Scientist: The target is the nucleoid occlusion factor SlmA from Novipirellula artificiosorum, possibly just one domain of it. Its sequence is: MLRKSERTRQSILNAAVKFLSTHPFRDLTVAHLMSLAGTSRSAFYQYFGDLHDLMETLMQGLEEDIFHVAAPWFQGDDDPTPLLEQTMAGLVQLCYRQGSILQAVADAAPMDERLEKSWMDFLTAFDDAVTDRIEEHQAIGMIEPFDARPVAIA

The starting design, an 89-residue minibinder, is: GAKVTETDDGVVIIEVDGDDDDPLKQALKYLPFIFREILRSEARSNNFLLVVKNGKPRLLLYVDKKGKAKFVKTSDEEEVERIIREVKS

In silico complex, binder last:
């Protein structure tokens, strides 16, 4: 059973996800969010510095979930090829389930420099992690040599 | 390099190059790029991502009518079209 503080924090996060599934981030206020979460406005500031901090928290949770889904591929000592199909399907499934967060970040980022930087940092960190893992496999001869860095989109 | 297009019916097409016949090894060469396209597709609510080489399908990633992610290795264009039609019907 969760502690009261963790239940409250999770209620705030759940309310945010629900709001963002149908409304843009710019329409979100702390007052409306906390009404949806069923608790006081002041409780928000016990957990989050502002709505930007809330959005970054949601994105960090997604990033953690992405690396968790891909953990066997990132951390395994065995031949990486049999796990790649499952990892790609798992990533698609996760991104589908959390599409409202991805949509909200993509919609909000151009209008908010802090969110835009966080969004681009997330994309870069994932690109780097995947590239690094491919290069690790290449270095031990499990994957053929090629340039693993992401290519520009034409 | 890789080229990206999107069809009118919401299929994101990633055209790749290279000599490898194994669809998974081809996907591996472009994996960071493919994953960024997965993220971008979900931000636009697209549910199909198709990797092609020389005009032929290699991999199809999609979410079926039950909400389950699928990964299909195929060079059969008719199979890809049937899957897309079935999911969209």

Where does it sit?

Colleague: On a largely hydrophobic surface of target helices and adjoining loops, which it meets with its first helix and strands 4 and 5. All the structures and outcomes here are computed by structure prediction, with no experimental check.

Scientist: The starting design is our template, the best so far. Binder E37, in helix 1, has no steady target contact. Does the E37Y mutant hold on more tightly?

Colleague: Seemingly not; its predicted grip loosens, and no reliable pose emerges. Since the glutamate has no lasting partner to lose, the contacts don't explain this.

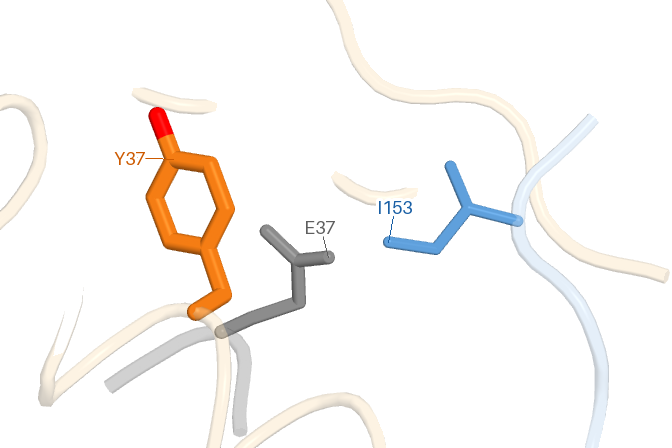
Binder swap E37Y near target I153, with the old side chain gray, the new one orange and target residues blue. Throughout, dashed lines are the polar contacts of just the one model drawn; the text follows the consensus of the predictions, so the two can differ.

Scientist: In helix 1, L24 rests on target T81, L84 and E85, and F33 on target I153. True or false: L24N/F33K/E37M makes a weaker binder.

Colleague: True, it is predicted to be much weaker, and its placement is uncertain. Turning two hydrophobic contact residues polar probably hurts, though no single swap can be blamed.

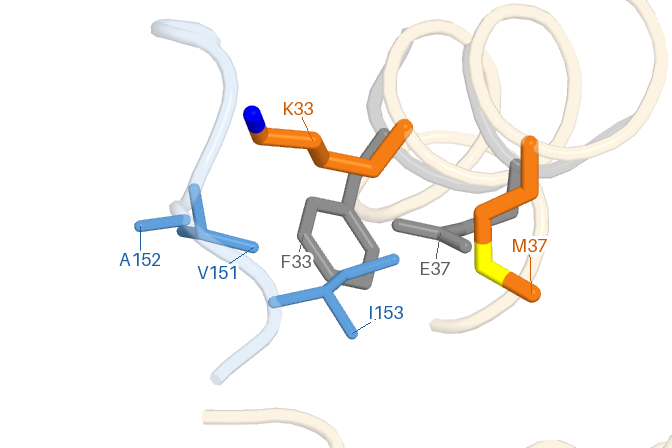
Binder swaps F33K and E37M, with target V151, A152 and I153.

Scientist: Along the same helix, P32 touches target V130 and P150, and E42 touches target C95 and Y96. How does binding shift, if at all, with L24E/P32R/E42S?

Colleague: It shifts downward in the prediction, again without a trustworthy pose. The new charges at 24 and 32 may be awkward beside nonpolar target side chains, but the effects can't be separated.

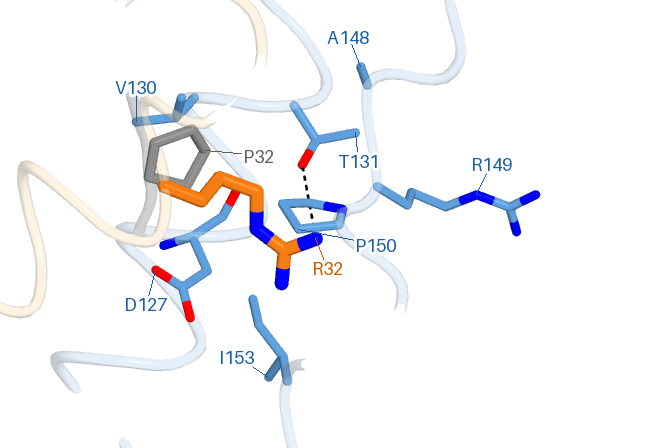
Binder swap P32R, with target residues including D127, V130 and P150.

Scientist: The binder's loop residue D20 lies near the like charge of target E144. F35, in helix 1, meets target I66, L91 and F126, while L61, on strand 4, meets target M88 and V92. Can D20E/F35P/L61F out-bind the template?

Colleague: No, it is predicted to fall short, with no dependable pose. Proline is my suspect, since it removes an aromatic ring and a helical backbone hydrogen bond, but it isn't tested alone.

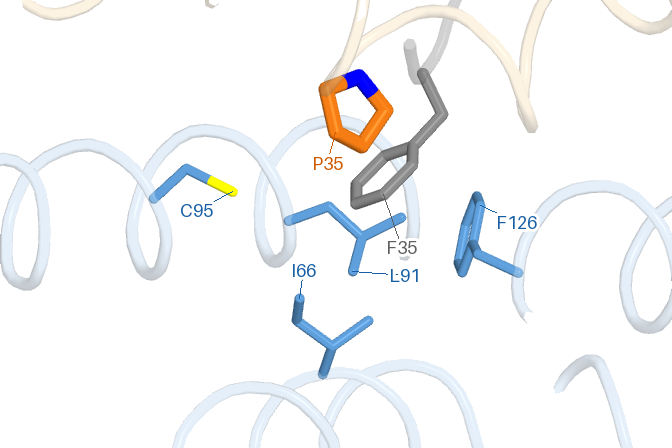
Binder swap F35P laid onto the earlier design's pose, with target I66, L91, C95 and F126.

Scientist: Binder L39, in helix 1, leans on target L102. Does the L39F mutant grip more tightly?

Colleague: Seemingly yes, and the predicted gain is large. The ring reaches target I66, L91, C95, L123 and F126, taking over the I66 contact from binder F35. It likely fills a hydrophobic pocket that leucine leaves partly empty. This mutant becomes the template.

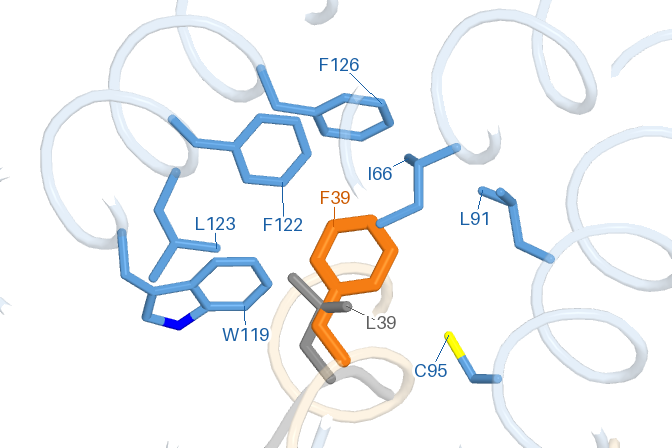
Binder swap L39F, with target residues including I66, L91, C95, L123 and F126.

Scientist: V63, on strand 4, lies against target Y96. True or false: V63L weakens binding.

Colleague: True, the modelled binding is far weaker. Leucine keeps Y96 and adds target V92, while binder A69 trades its packing against target Q93 for A89. Valine's compact, branched shape may suit the strand better, so an extra contact needn't mean a better fit.

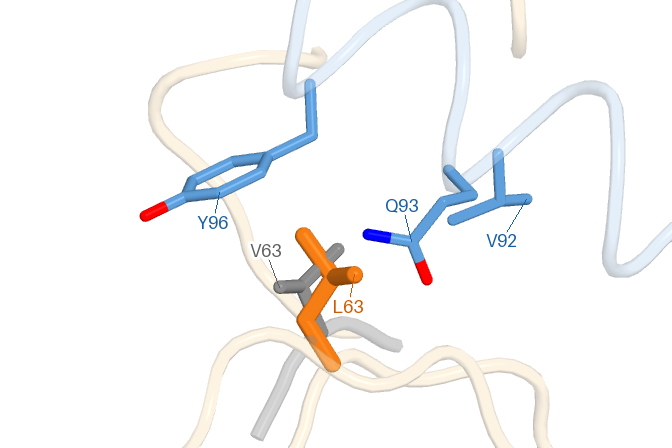
Binder swap V63L, with target V92, Q93 and Y96.

Scientist: On that strand, L61 spans target M88 and V92. Which way, if any, does L61V move binding?

Colleague: Sharply downward, by prediction. Valine still touches V92 but loses M88, which suggests this position needs leucine's reach.

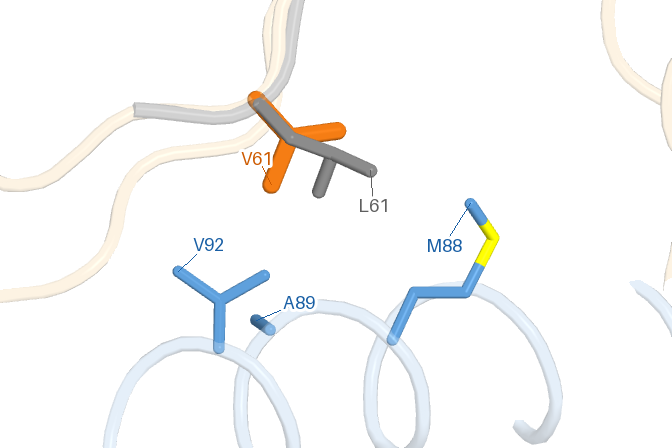
Binder swap L61V, with target M88, A89 and V92.

Scientist: Back to V63 and its contact with target Y96. Can V63P out-bind the template?

Colleague: No, it is expected to fall short. Proline touches target V92 and Y96, and binder K65 gains a backbone hydrogen bond to Y96, but binder G67 loses its own to target Q93. Like leucine, proline may unsettle how the strands lie on the target.

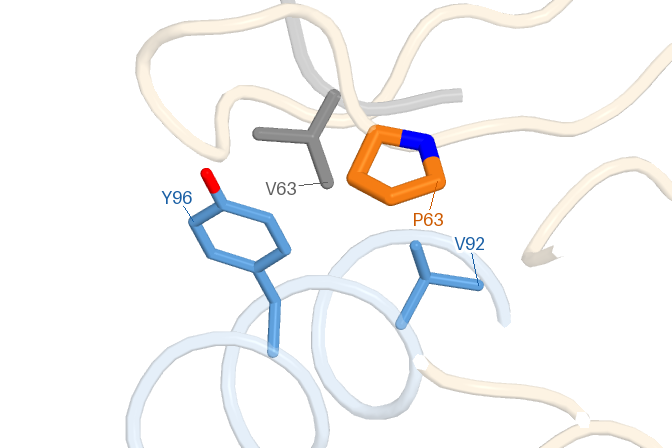
Binder swap V63P, with target V92 and Y96.

Scientist: In this template, L24 covers target T81, L84, E85 and M88. L31 meets W73, L84, M88 and V130, and F35 meets T87, M88, L91, F126 and V130. Does L24F/L31I/F35Y hold on more tightly?

Colleague: Seemingly not; its predicted grip loosens greatly. F24 touches only target T81 and I143, and I31 only L84. Y35 keeps F126 and V130 and hydrogen-bonds to target D127. All three lose M88, and one polar bond probably can't repay so much lost packing.

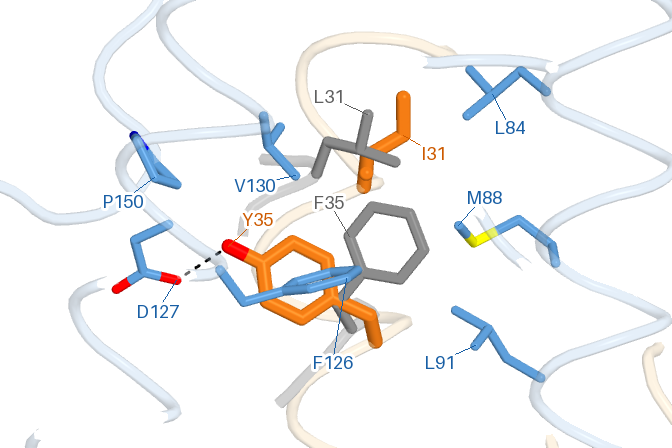
Binder swaps F35Y and L31I, with target residues including L84, M88, F126, D127 and V130.

Scientist: Binder E42 now just grazes target Q103. True or false: E42T makes a weaker binder.

Colleague: False; predicted binding barely shifts. Threonine settles against target C95 and L102, but binder F39 loses target L91 and L24 loses M88. Gains and losses may cancel, and the template stays.

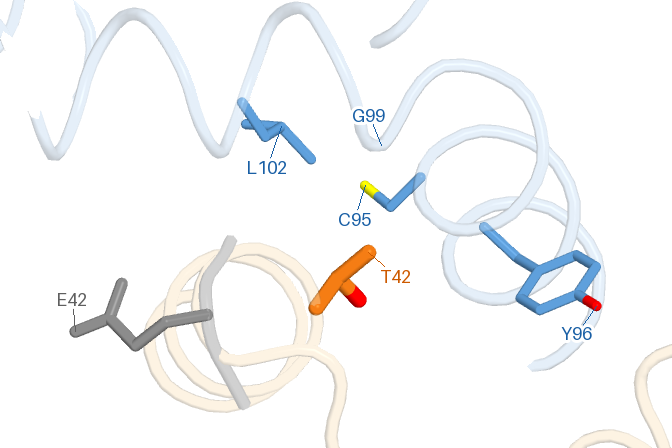
Binder swap E42T, the old binder laid onto the new pose, with target C95, Y96, G99 and L102.

Scientist: L31 sits among target W73, L84, M88 and V130. Also in helix 1, F33 covers target V151, A152 and I153, and I38 meets L91, V92 and C95. How does binding shift, if at all, with L31I/F33M/I38T?

Colleague: The prediction drops steeply. I31 retains just L84 and V130, M33 only brushes V151, and T38 keeps V92 alone. Thinner hydrophobic packing at all three is the likely cause.

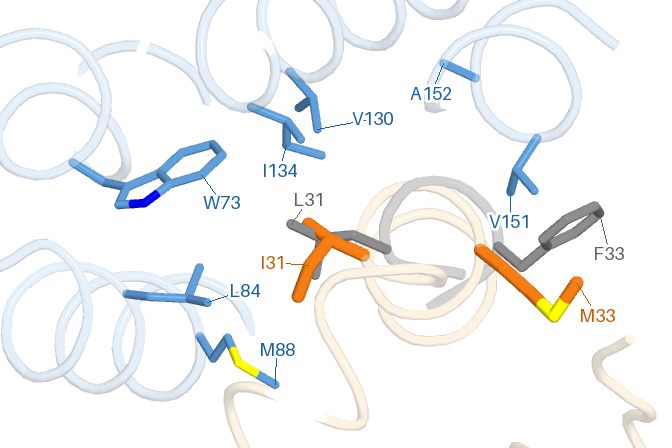
Binder swaps L31I and F33M, with target residues including W73, L84, M88, V130 and V151.

Scientist: A2, in a binder loop, has no lasting contact. L28, in helix 1, touches target I143 and F146, and F71, on strand 5, touches target E85 and M88. Can A2P/L28Q/F71L out-bind the template?

Colleague: Yes, it is predicted to, and it becomes the template. P2 still has no steady partner, Q28 keeps only I143, and L71 keeps both of its neighbors. A few contacts elsewhere disappear, so the contacts don't account for the gain, and no one swap earns the credit.

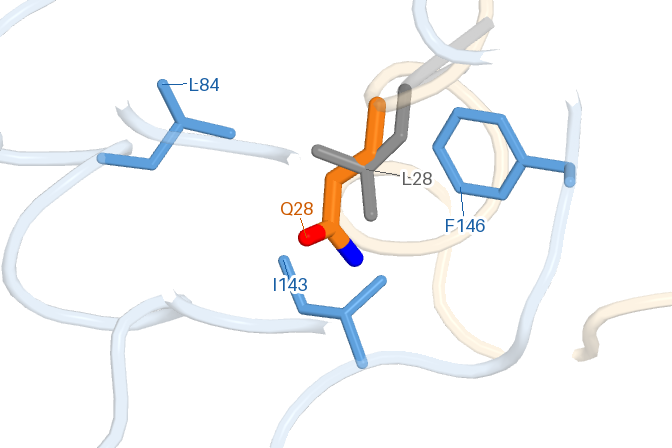
Binder swap L28Q, with target L84, I143 and F146.

Scientist: N47, in a binder loop, skims target Y96. Does N47K tighten the hold?

Colleague: Seemingly not; the predicted grip stays similar. Lysine finds no steady partner, so this position probably contributes little. We keep the template.

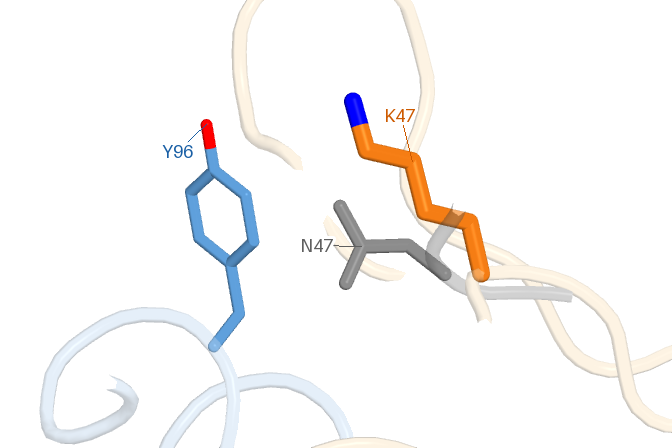
Binder swap N47K, with target Y96.

Scientist: Binder L24 now rests on target T81 and E85. True or false: L24R weakens binding.

Colleague: True, and greatly so in the prediction. Arginine forms a salt bridge with target D79, the pose shifts, and binder P32 loses target P150. Binder K73 also pairs with target E85, but these salt bridges apparently don't make up for displacing a nonpolar contact.

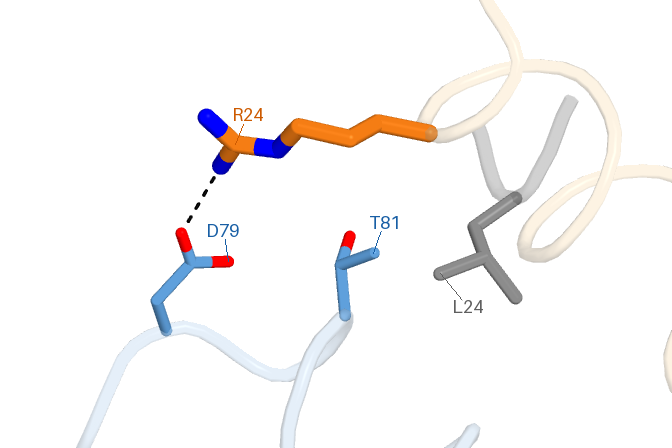
Binder swap L24R, the old binder laid onto the new pose, with target D79 and T81.

Scientist: With L24 on target T81 and E85, P32 on target V130 and P150, and E42 lacking a steady contact, how does L24I/P32N/E42A shift binding, if at all?

Colleague: It shifts upward in the prediction, giving a new template. I24 adds target L84 and M88. N32 keeps proline's contacts and hydrogen-bonds to the side chain and backbone of target D127, while A42 touches target C95. Better packing, new hydrogen bonds and removing a proline from the helix could all help, but none is isolated.

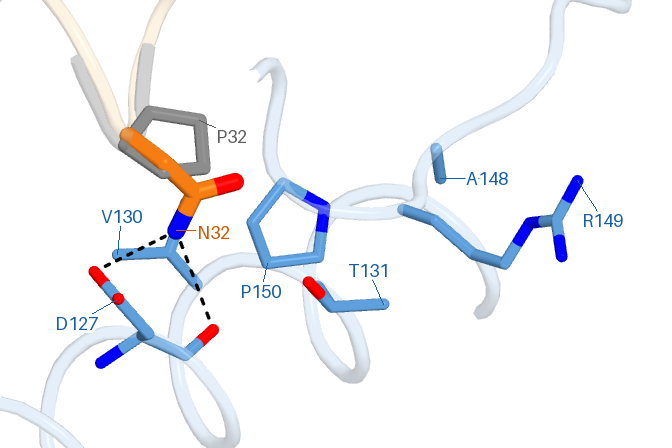
Binder swap P32N, with target residues including D127, V130 and P150.

Scientist: I24 now touches target T81, L84, E85 and M88. F39 meets I66, C95, L123 and F126, and V63 meets Y96. Can I24L/F39Y/V63R out-bind the template?

Colleague: No, it is predicted to fall short. L24 loses L84 and M88, Y39 trades F126 for target W119 and F122, and R63 stays on Y96. The hydroxyl may suit that hydrophobic pocket poorly, though either other swap could be responsible.

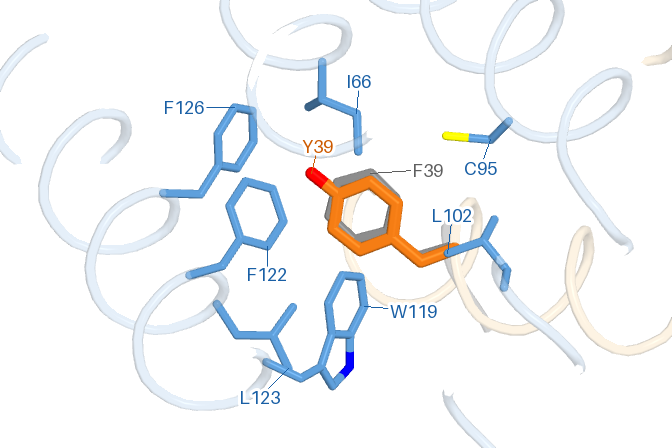
Binder swap F39Y, with target residues including I66, W119, F122, L123 and F126.

Scientist: So which design is best overall?

Colleague: The one carrying A2P/L24I/L28Q/P32N/L39F/E42A/F71L. It has a confidently modelled interface and is predicted to bind far better than the start. Its sequence is: GPKVTETDDGVVIIEVDGDDDDPIKQAQKYLNFIFREIFRSAARSNNFLLVVKNGKPRLLLYVDKKGKAKLVKTSDEEEVERIIREVKS

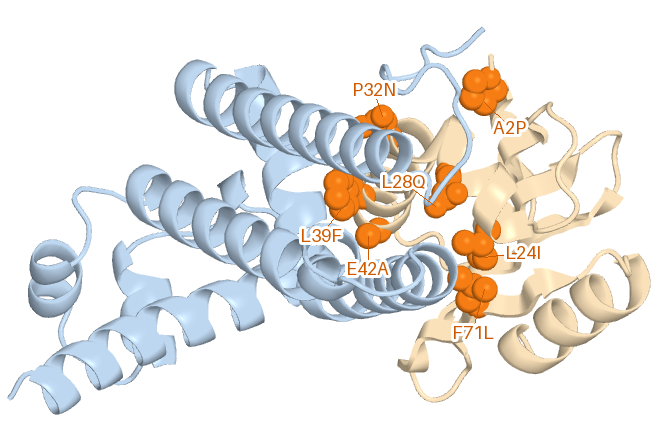
The whole final complex, with the target pale blue, the binder pale orange and side chains that differ from the start as orange spheres.

Scientist: What does this target want from a binder?

Colleague: The predictions favor a well-fitted hydrophobic face on helix 1. The clearest evidence is for phenylalanine at binder position 39, among target I66, C95, L123 and F126. Beside it, they favor keeping L31, F33, F35 and I38, though those are only changed in groups. Position 24 seems to suit an aliphatic side chain, with isoleucine reaching target L84 and M88 in the best design. On strand 4, they favor leucine at 61, spanning target M88 and V92, and valine at 63, against target Y96.

Polar contacts complement that core in the final model. Binder N32 and R36 engage target D127, the backbones of G67 and A69 bond to target Q93, and K29 and K73 pair with target E144 and E85. Binder positions 42 and 47 look more tolerant.

The predictions argue against charge at 24, tyrosine at 37, shortening 61, replacing the valine at 63, and giving up hydrophobic packing for an added hydrogen bond or salt bridge.